The target is a DUF2007 domain-containing protein from Gammaproteobacteria. Its binding site combines a helical surface with a neighbouring stretch, mostly loop, that is rich in aromatic and acidic side chains.

Target sequence: MKLVYTHESKILVDSVRLLLEENGISTTLRNEFSSSAVGELSPIDTWPEVWVDEHSYLRATKVIDAMNSQIEERAWRCSGCGEENEATFEICWNCLKERVE

Starting minibinder, 80 residues: SMPAEAIAILERIYLVYLNLPDKEILAALEEIEKDVSDDDRKLRVFIKEMRRSIRKNGGEVPRFAHLNQIARYMKSLKNQ

The two are predicted to dock like this:
């Protein structure tokens, strides 16, 4: 087993697990209960972790990198508040300003 | 109060995105939107944008992009 992804946000960790499973890569989640504690976890070694078999590691890394690159390439930054917005949003999630092309 | 209520709504949305097939997400978002406070315009607009995004993609859900957006919003509320 090899660690392929970890993050303080359980939402992002669960998202990666879903992505890998949809691509036929089995995952094991570790530290999944520590993210339910009060407040954010300070030490990185207590963050939720996604693990894969060693044979799947390079494929899993490529799947994660490709999805992240697609999201980042298509995201836009609000001219009013500077927050990142998903490509299909026409209004900033943070300040409600309309997208400027 | 309103940040706590918004966090609870975002948690419901996040679980919908993780557990339901694409074809059921629009209806689930419509039901969740009914429970959003009238005073929380920001969260109402957020949900409307997610629904518009799905309709614009012909019912296909940009699931990972939306989950990323949910995570950003959740973090902003917890930092208040």

Binder helix 3 lies along the target's loop, helix 1 meets the helical surface, and helix 4 spans both. Each variant is made from, and compared with, the baseline, meaning the best design so far. All structures and binding changes here are computed predictions, not experimental observations.

## Variant 1: F64Y

F64Y is predicted to leave binding about the same. This helix 4 ring still rests against target S15, L18, L19 and M67, and adds hydrogen bonds to target E22 and the L19 backbone. These may only repay the cost of taking the hydroxyl out of water. The baseline keeps F64.

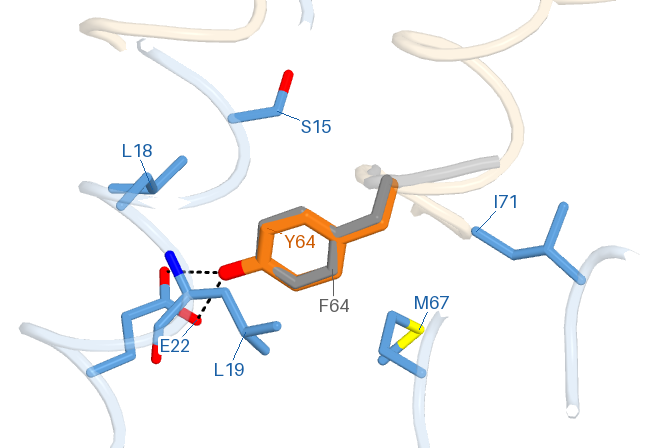
F64Y near target S15, L18, L19, E22 and M67, with the old side chain gray, the new one orange and target residues blue. Dashes in these pictures mark polar contacts in a single prediction; a bond that most other predictions lack is treated as absent in the text.

## Variant 2: Q69M

With Q69M, in helix 4, the design is predicted to bind better. Glutamine hydrogen-bonds to the backbone of target E84 and E86. Methionine gives up those bonds but stays against target N85 and E86 and reaches F89 and W93. Covering these rings with a flexible, nonpolar chain probably explains the gain. This becomes the baseline.

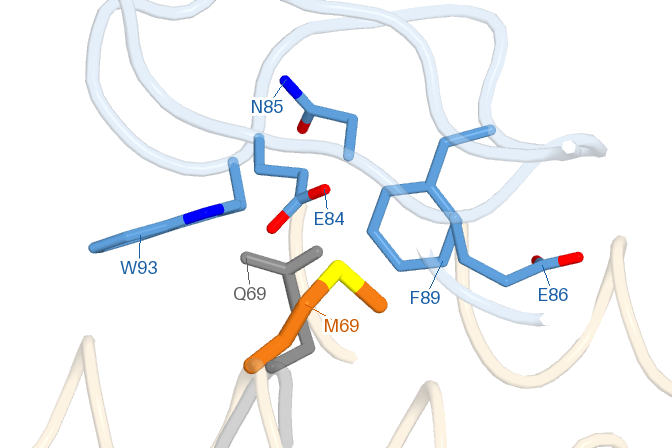
Q69M among target E84, N85, E86, F89 and W93.

## Variant 3: Y14H

Predicted binding hardly moves with Y14H. Like tyrosine, histidine at this helix 1 position touches target I11 and hydrogen-bonds to target D14, so either polar ring seems adequate. Y14 stays.

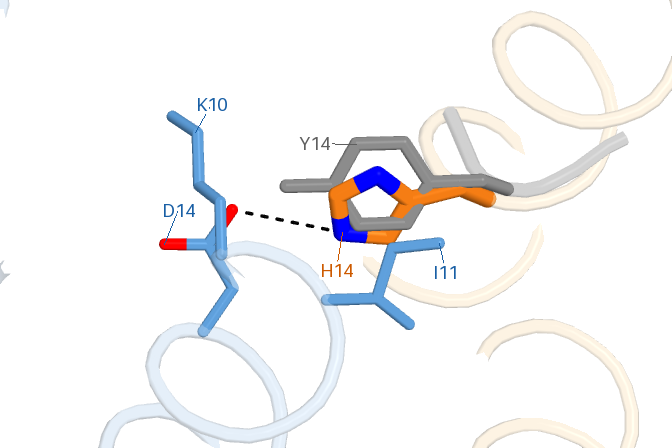
Y14H beside target K10, I11 and D14.

## Variant 4: Y73F

The Y73F variant is predicted to bind about as well as the baseline. Either ring reaches from helix 4 to target W93, suggesting that the hydroxyl contributes little. The substitution is not kept.

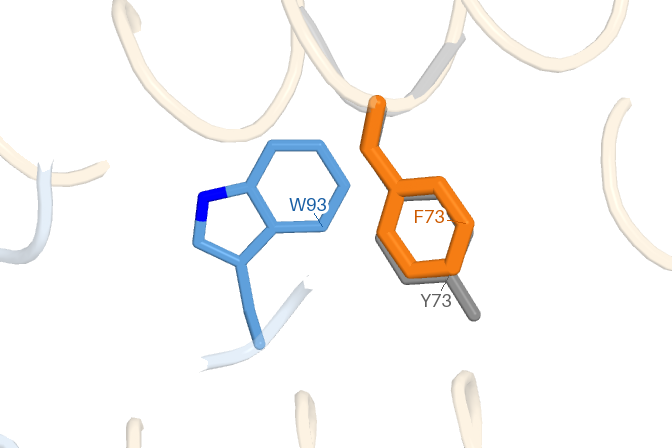
Y73F next to target W93.

## Variant 5: E49P

E49P is predicted to bind worse and is dropped. The helix 3 glutamate lies against target F89 and I91 and hydrogen-bonds to the E90 backbone. Proline retains only the F89 contact, while binder R41 and F46 lose touch with target L96 and F89, respectively. Lacking a backbone amide hydrogen, proline may also distort the helix.

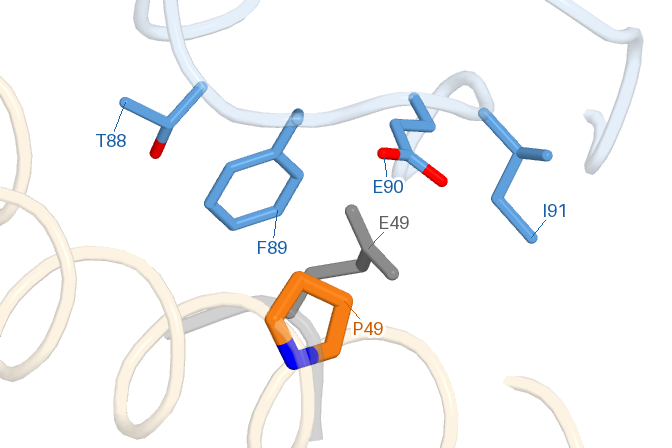
E49P facing target F89, E90 and I91.

## Variant 6: L18Q, E49I, Y73F

Together, L18Q, E49I and Y73F are predicted to bind much worse. Isoleucine preserves contact with target F89 and I91 but cannot supply the bond to the E90 backbone. In helix 1, binder Q18 and Y14 no longer pack against target D14. F73 still meets target W93 and is neutral alone, so suspicion falls on the other two substitutions.

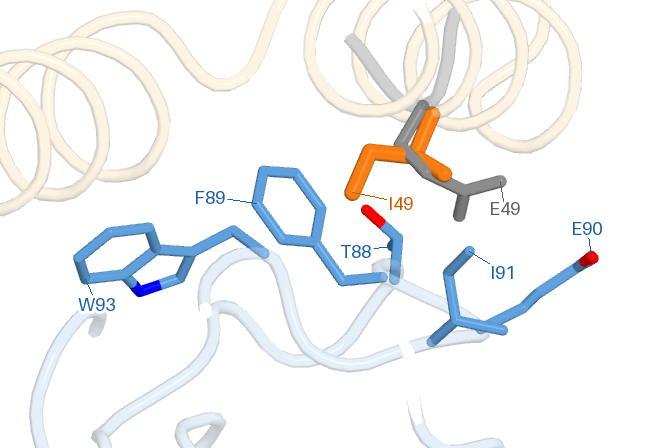
E49I near target F89, E90, I91 and W93.

## Variant 7: K42L

The design carrying K42L is predicted to bind worse. From helix 3, lysine leans on target W93 and hydrogen-bonds to both the side chain and backbone of target N94. Leucine touches target N94 and L96 but has no side-chain donor, which likely accounts for the loss.

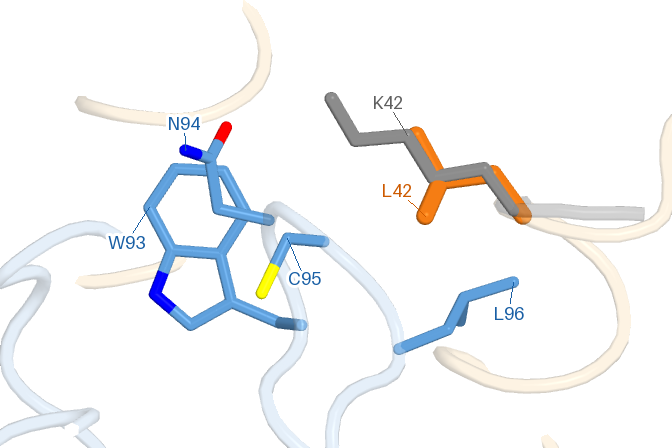
K42L beside target W93, N94 and L96.

## Variant 8: P21S, F64Y, N68Q

Combining P21S, F64Y and N68Q gives a design predicted to bind better. In helix 4, Y64 leaves target L18, adds contacts with target V16, N68 and I71, and hydrogen-bonds to target N68. Binder position 68, which previously only grazed the target, now hydrogen-bonds to target S15. Loop position 21 makes no lasting contact before or after.

Since F64Y alone is neutral, the longer glutamine may help directly or let the ring settle differently, but no single substitution can be credited. All three join Q69M in the baseline.

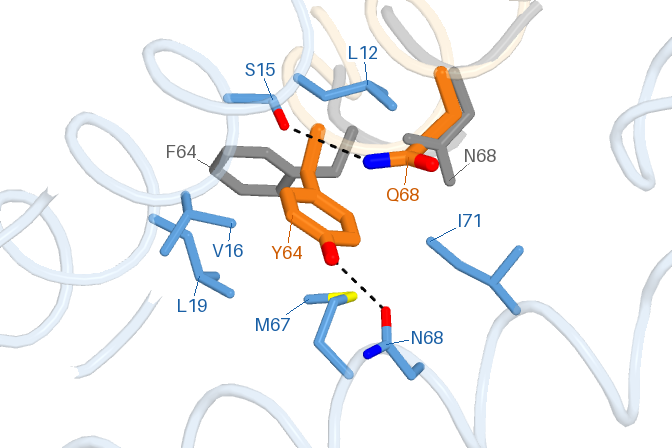
F64Y and N68Q among target S15, V16, L19, M67, N68 and I71.

## Variant 9: Y64F, Q68R, M69V

Y64F, Q68R and M69V leave predicted binding essentially unchanged. The hydrogen bonds to target N68 and S15 disappear, and valine falls short of target E86 and W93. Arginine forms salt bridges with target E72 and E84, possibly offsetting those losses. The baseline stands.

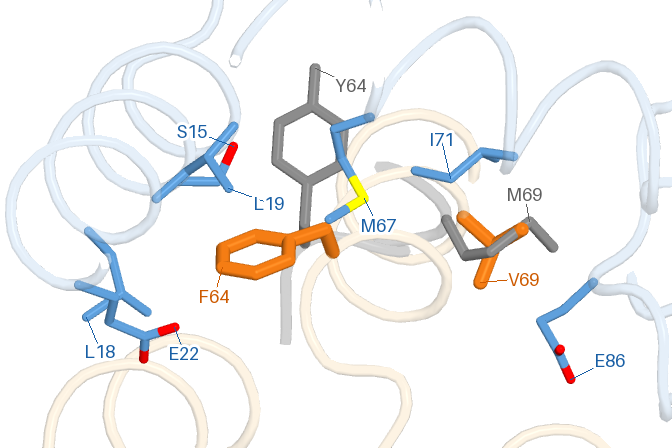
Y64F and M69V with target S15, L18, L19, M67 and E86.

## Variant 10: E49Y, A65P, Q68F

With E49Y, A65P and Q68F, the design is predicted to bind far worse. The new rings find contacts, Y49 along target F89 to I91 and F68 on target I71, but the hydrogen bonds to target S15 and the E90 backbone are gone. Proline adds contact with target E86 yet may strain helix 4. Any of these could contribute.

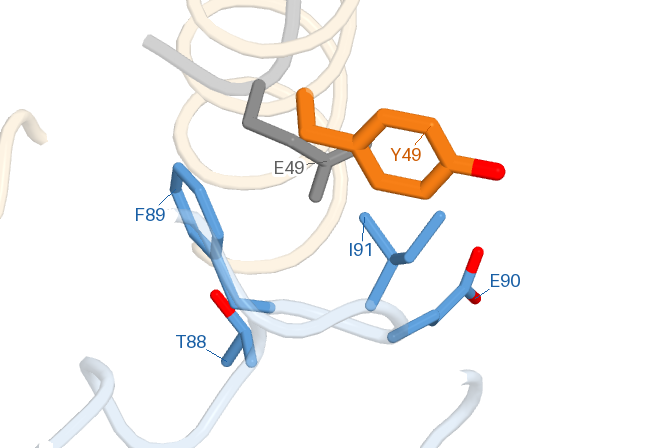
E49Y alongside target F89, E90 and I91.

## Variant 11: E49W

E49W alone is predicted to bind much worse. Tryptophan covers target F89, E90 and I91 without making glutamate's backbone hydrogen bond. Binder M50 and R52 also lose their packing against target F89 and E90, respectively, suggesting that the bulky ring crowds its neighbours off the loop.

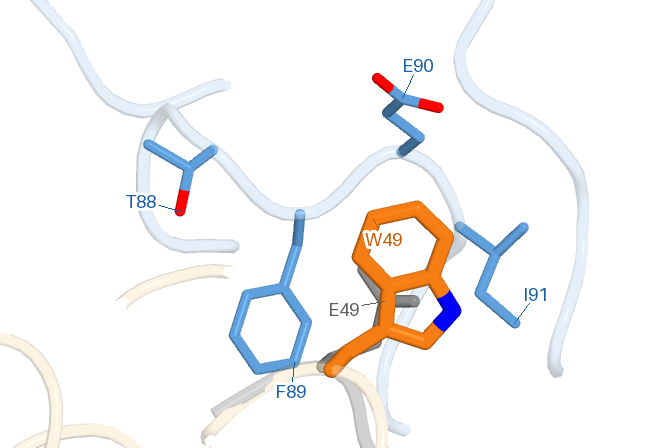
E49W facing target F89, E90 and I91.

## Variant 12: E60V

No real change in binding is predicted for E60V. Neither side chain at this binder loop position engages the target consistently, and E60 remains.

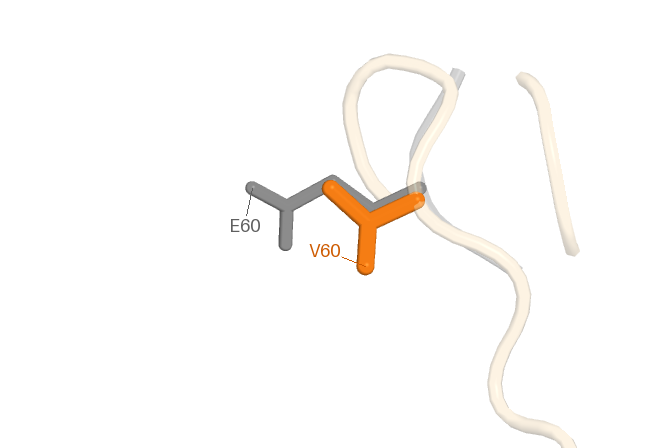
E60V, with no target residue near enough to draw.

## Variant 13: L18K, K42Q, E49G

The combination of L18K, K42Q and E49G is predicted to bind much like the baseline and is not adopted. Glycine nearly loses contact with the target loop. However, K18 forms a salt bridge with target D14, and Q42 hydrogen-bonds to the backbone of target W93 and N94. These may compensate, or an absent side chain may be easier to accommodate than an ill-fitting one.

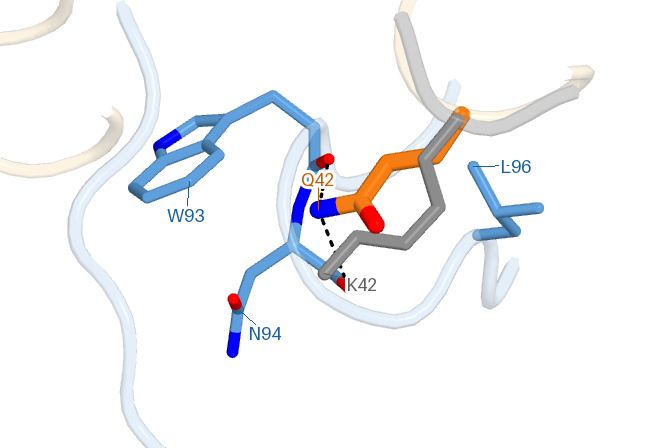
K42Q near target W93, N94 and L96.

## Variant 14: E49K, K56N, M69H

E49K, K56N and M69H yield a variant predicted to bind far worse. K49 gains a salt bridge with target E90 but loses the backbone bond and target I91, while N56 gives up lysine's bridge to E90. Histidine bonds to the backbone of target E86 but misses target W93. The new polar contacts apparently cannot replace the old arrangement.

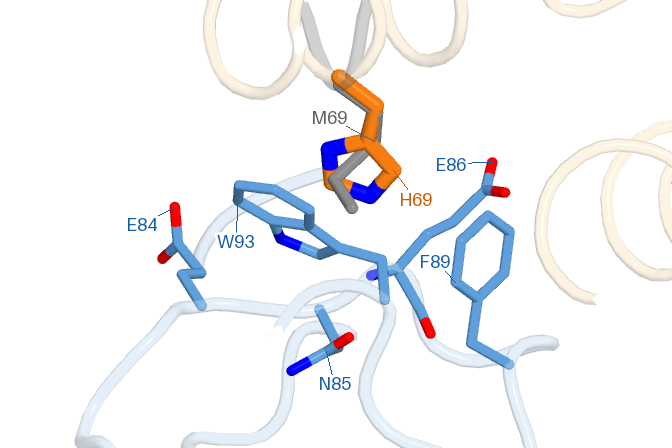
M69H among target N85, E86, F89 and W93.

## Variant 15: V45T

V45T is predicted to bind about equally well. Threonine has valine's branched shape and keeps the helix 3 contacts with target I91 and L96, so a little polarity seems tolerable here. V45 is retained.

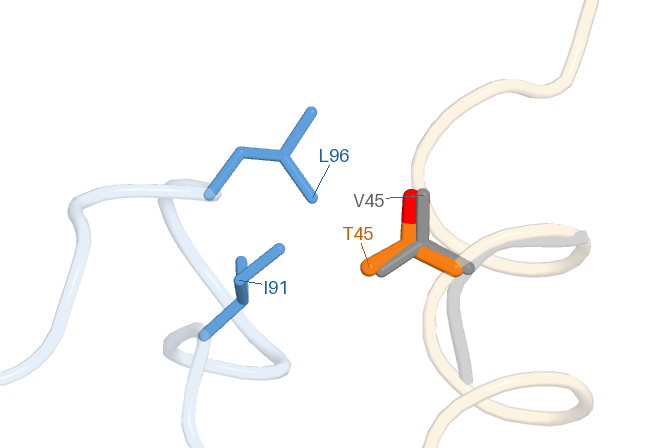
V45T beside target I91 and L96.

## Variant 16: E49K, R52Y, A71L

The variant with E49K, R52Y and A71L is predicted to bind much worse. In the baseline, E49 and R52 hold target E90, and A71 in helix 4 sits against target I11 and L12. The variant cannot be placed reliably on the target, so there are no new contacts to explain the result.

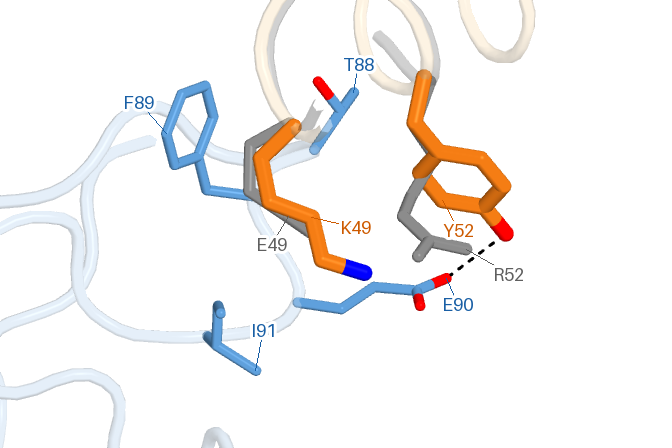
E49K and R52Y with target F89, E90 and I91.

## Variant 17: K42Y, I70R, A71P

Far worse binding is predicted for K42Y, I70R and A71P, and the binder sits differently. Y42 leaves target N94 for target E86, F89 and W93. Position 70 goes from brushing target I11 to resting on L12, while P71 loses alanine's contacts. Proline may disrupt helix 4, though its effect is not isolated.

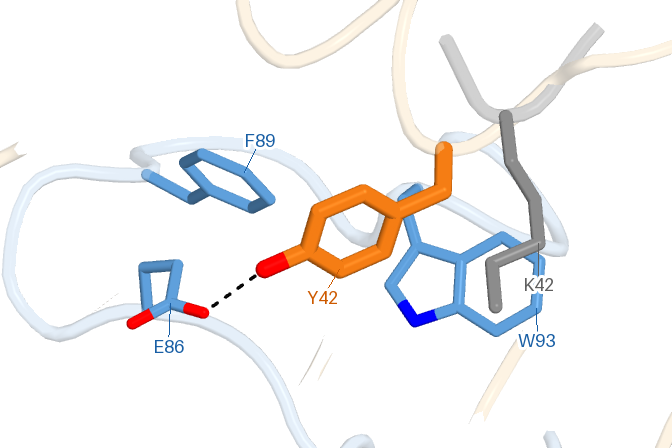
K42Y near target E86, F89 and W93, with the old binder overlaid on the new pose.

## Variant 18: V45A, M69Q, R72K

V45A, M69Q and R72K are predicted to bind on a par with the baseline and are not kept. Alanine only skims target L96, and glutamine loses target F89 and W93. K72 trades the salt bridge with target E84 for a backbone hydrogen bond. Binder K72 and K42 now touch target W93, perhaps standing in for methionine, but the contacts do not fully explain this tolerance.

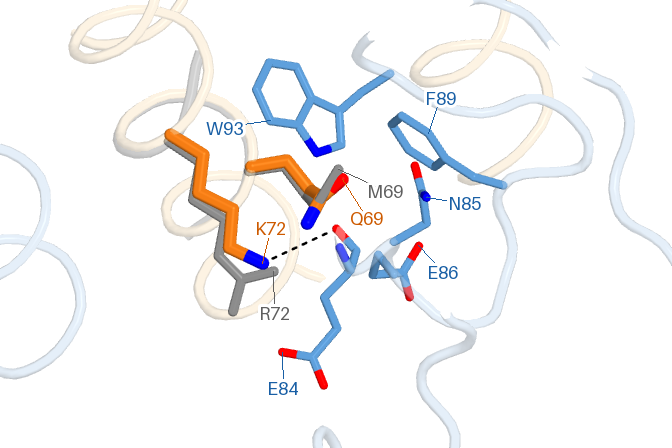
M69Q and R72K among target E84, N85, E86, F89 and W93.

## The resulting design

The best design is variant 8, which carries P21S, F64Y, N68Q and Q69M and is predicted to bind better than the start.

Final sequence: SMPAEAIAILERIYLVYLNLSDKEILAALEEIEKDVSDDDRKLRVFIKEMRRSIRKNGGEVPRYAHLQMIARYMKSLKNQ

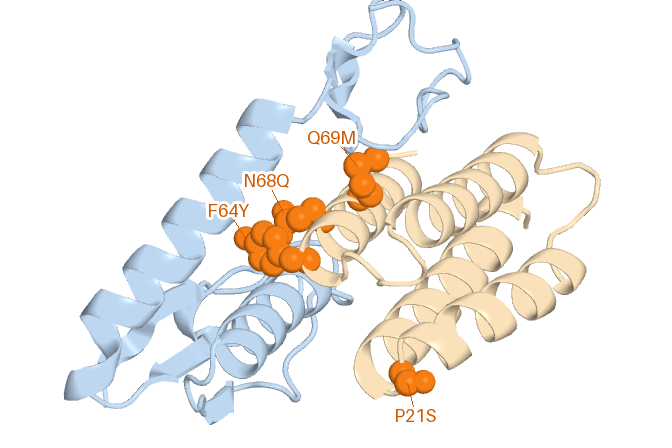
The final complex, with the target pale blue, the binder pale orange and substituted side chains as orange spheres.

Along binder helix 3, the predictions favor polar side chains that fit the target's loop: a hydrogen-bond donor at 42 for target N94, and glutamate at 49 for the backbone of target E90. Binder R52 and K56 pair with E90's charge, and F46 and M50 cover target F89, though none of these is tested alone.

On helix 4, they favor methionine at 69 against target F89 and W93, although valine or glutamine is tolerated alongside other changes. Y64 and Q68, adopted together with S21, add hydrogen bonds to the target's helices. Binder positions 14, 45 and 73 accept similar side chains.

The predictions argue against leucine at 42 and proline or tryptophan at 49. Every replacement of E49 fares worse except glycine, which is tried only in combination. Keeping A71 small and avoiding new helical prolines also look prudent, though that evidence comes mostly from combined substitutions.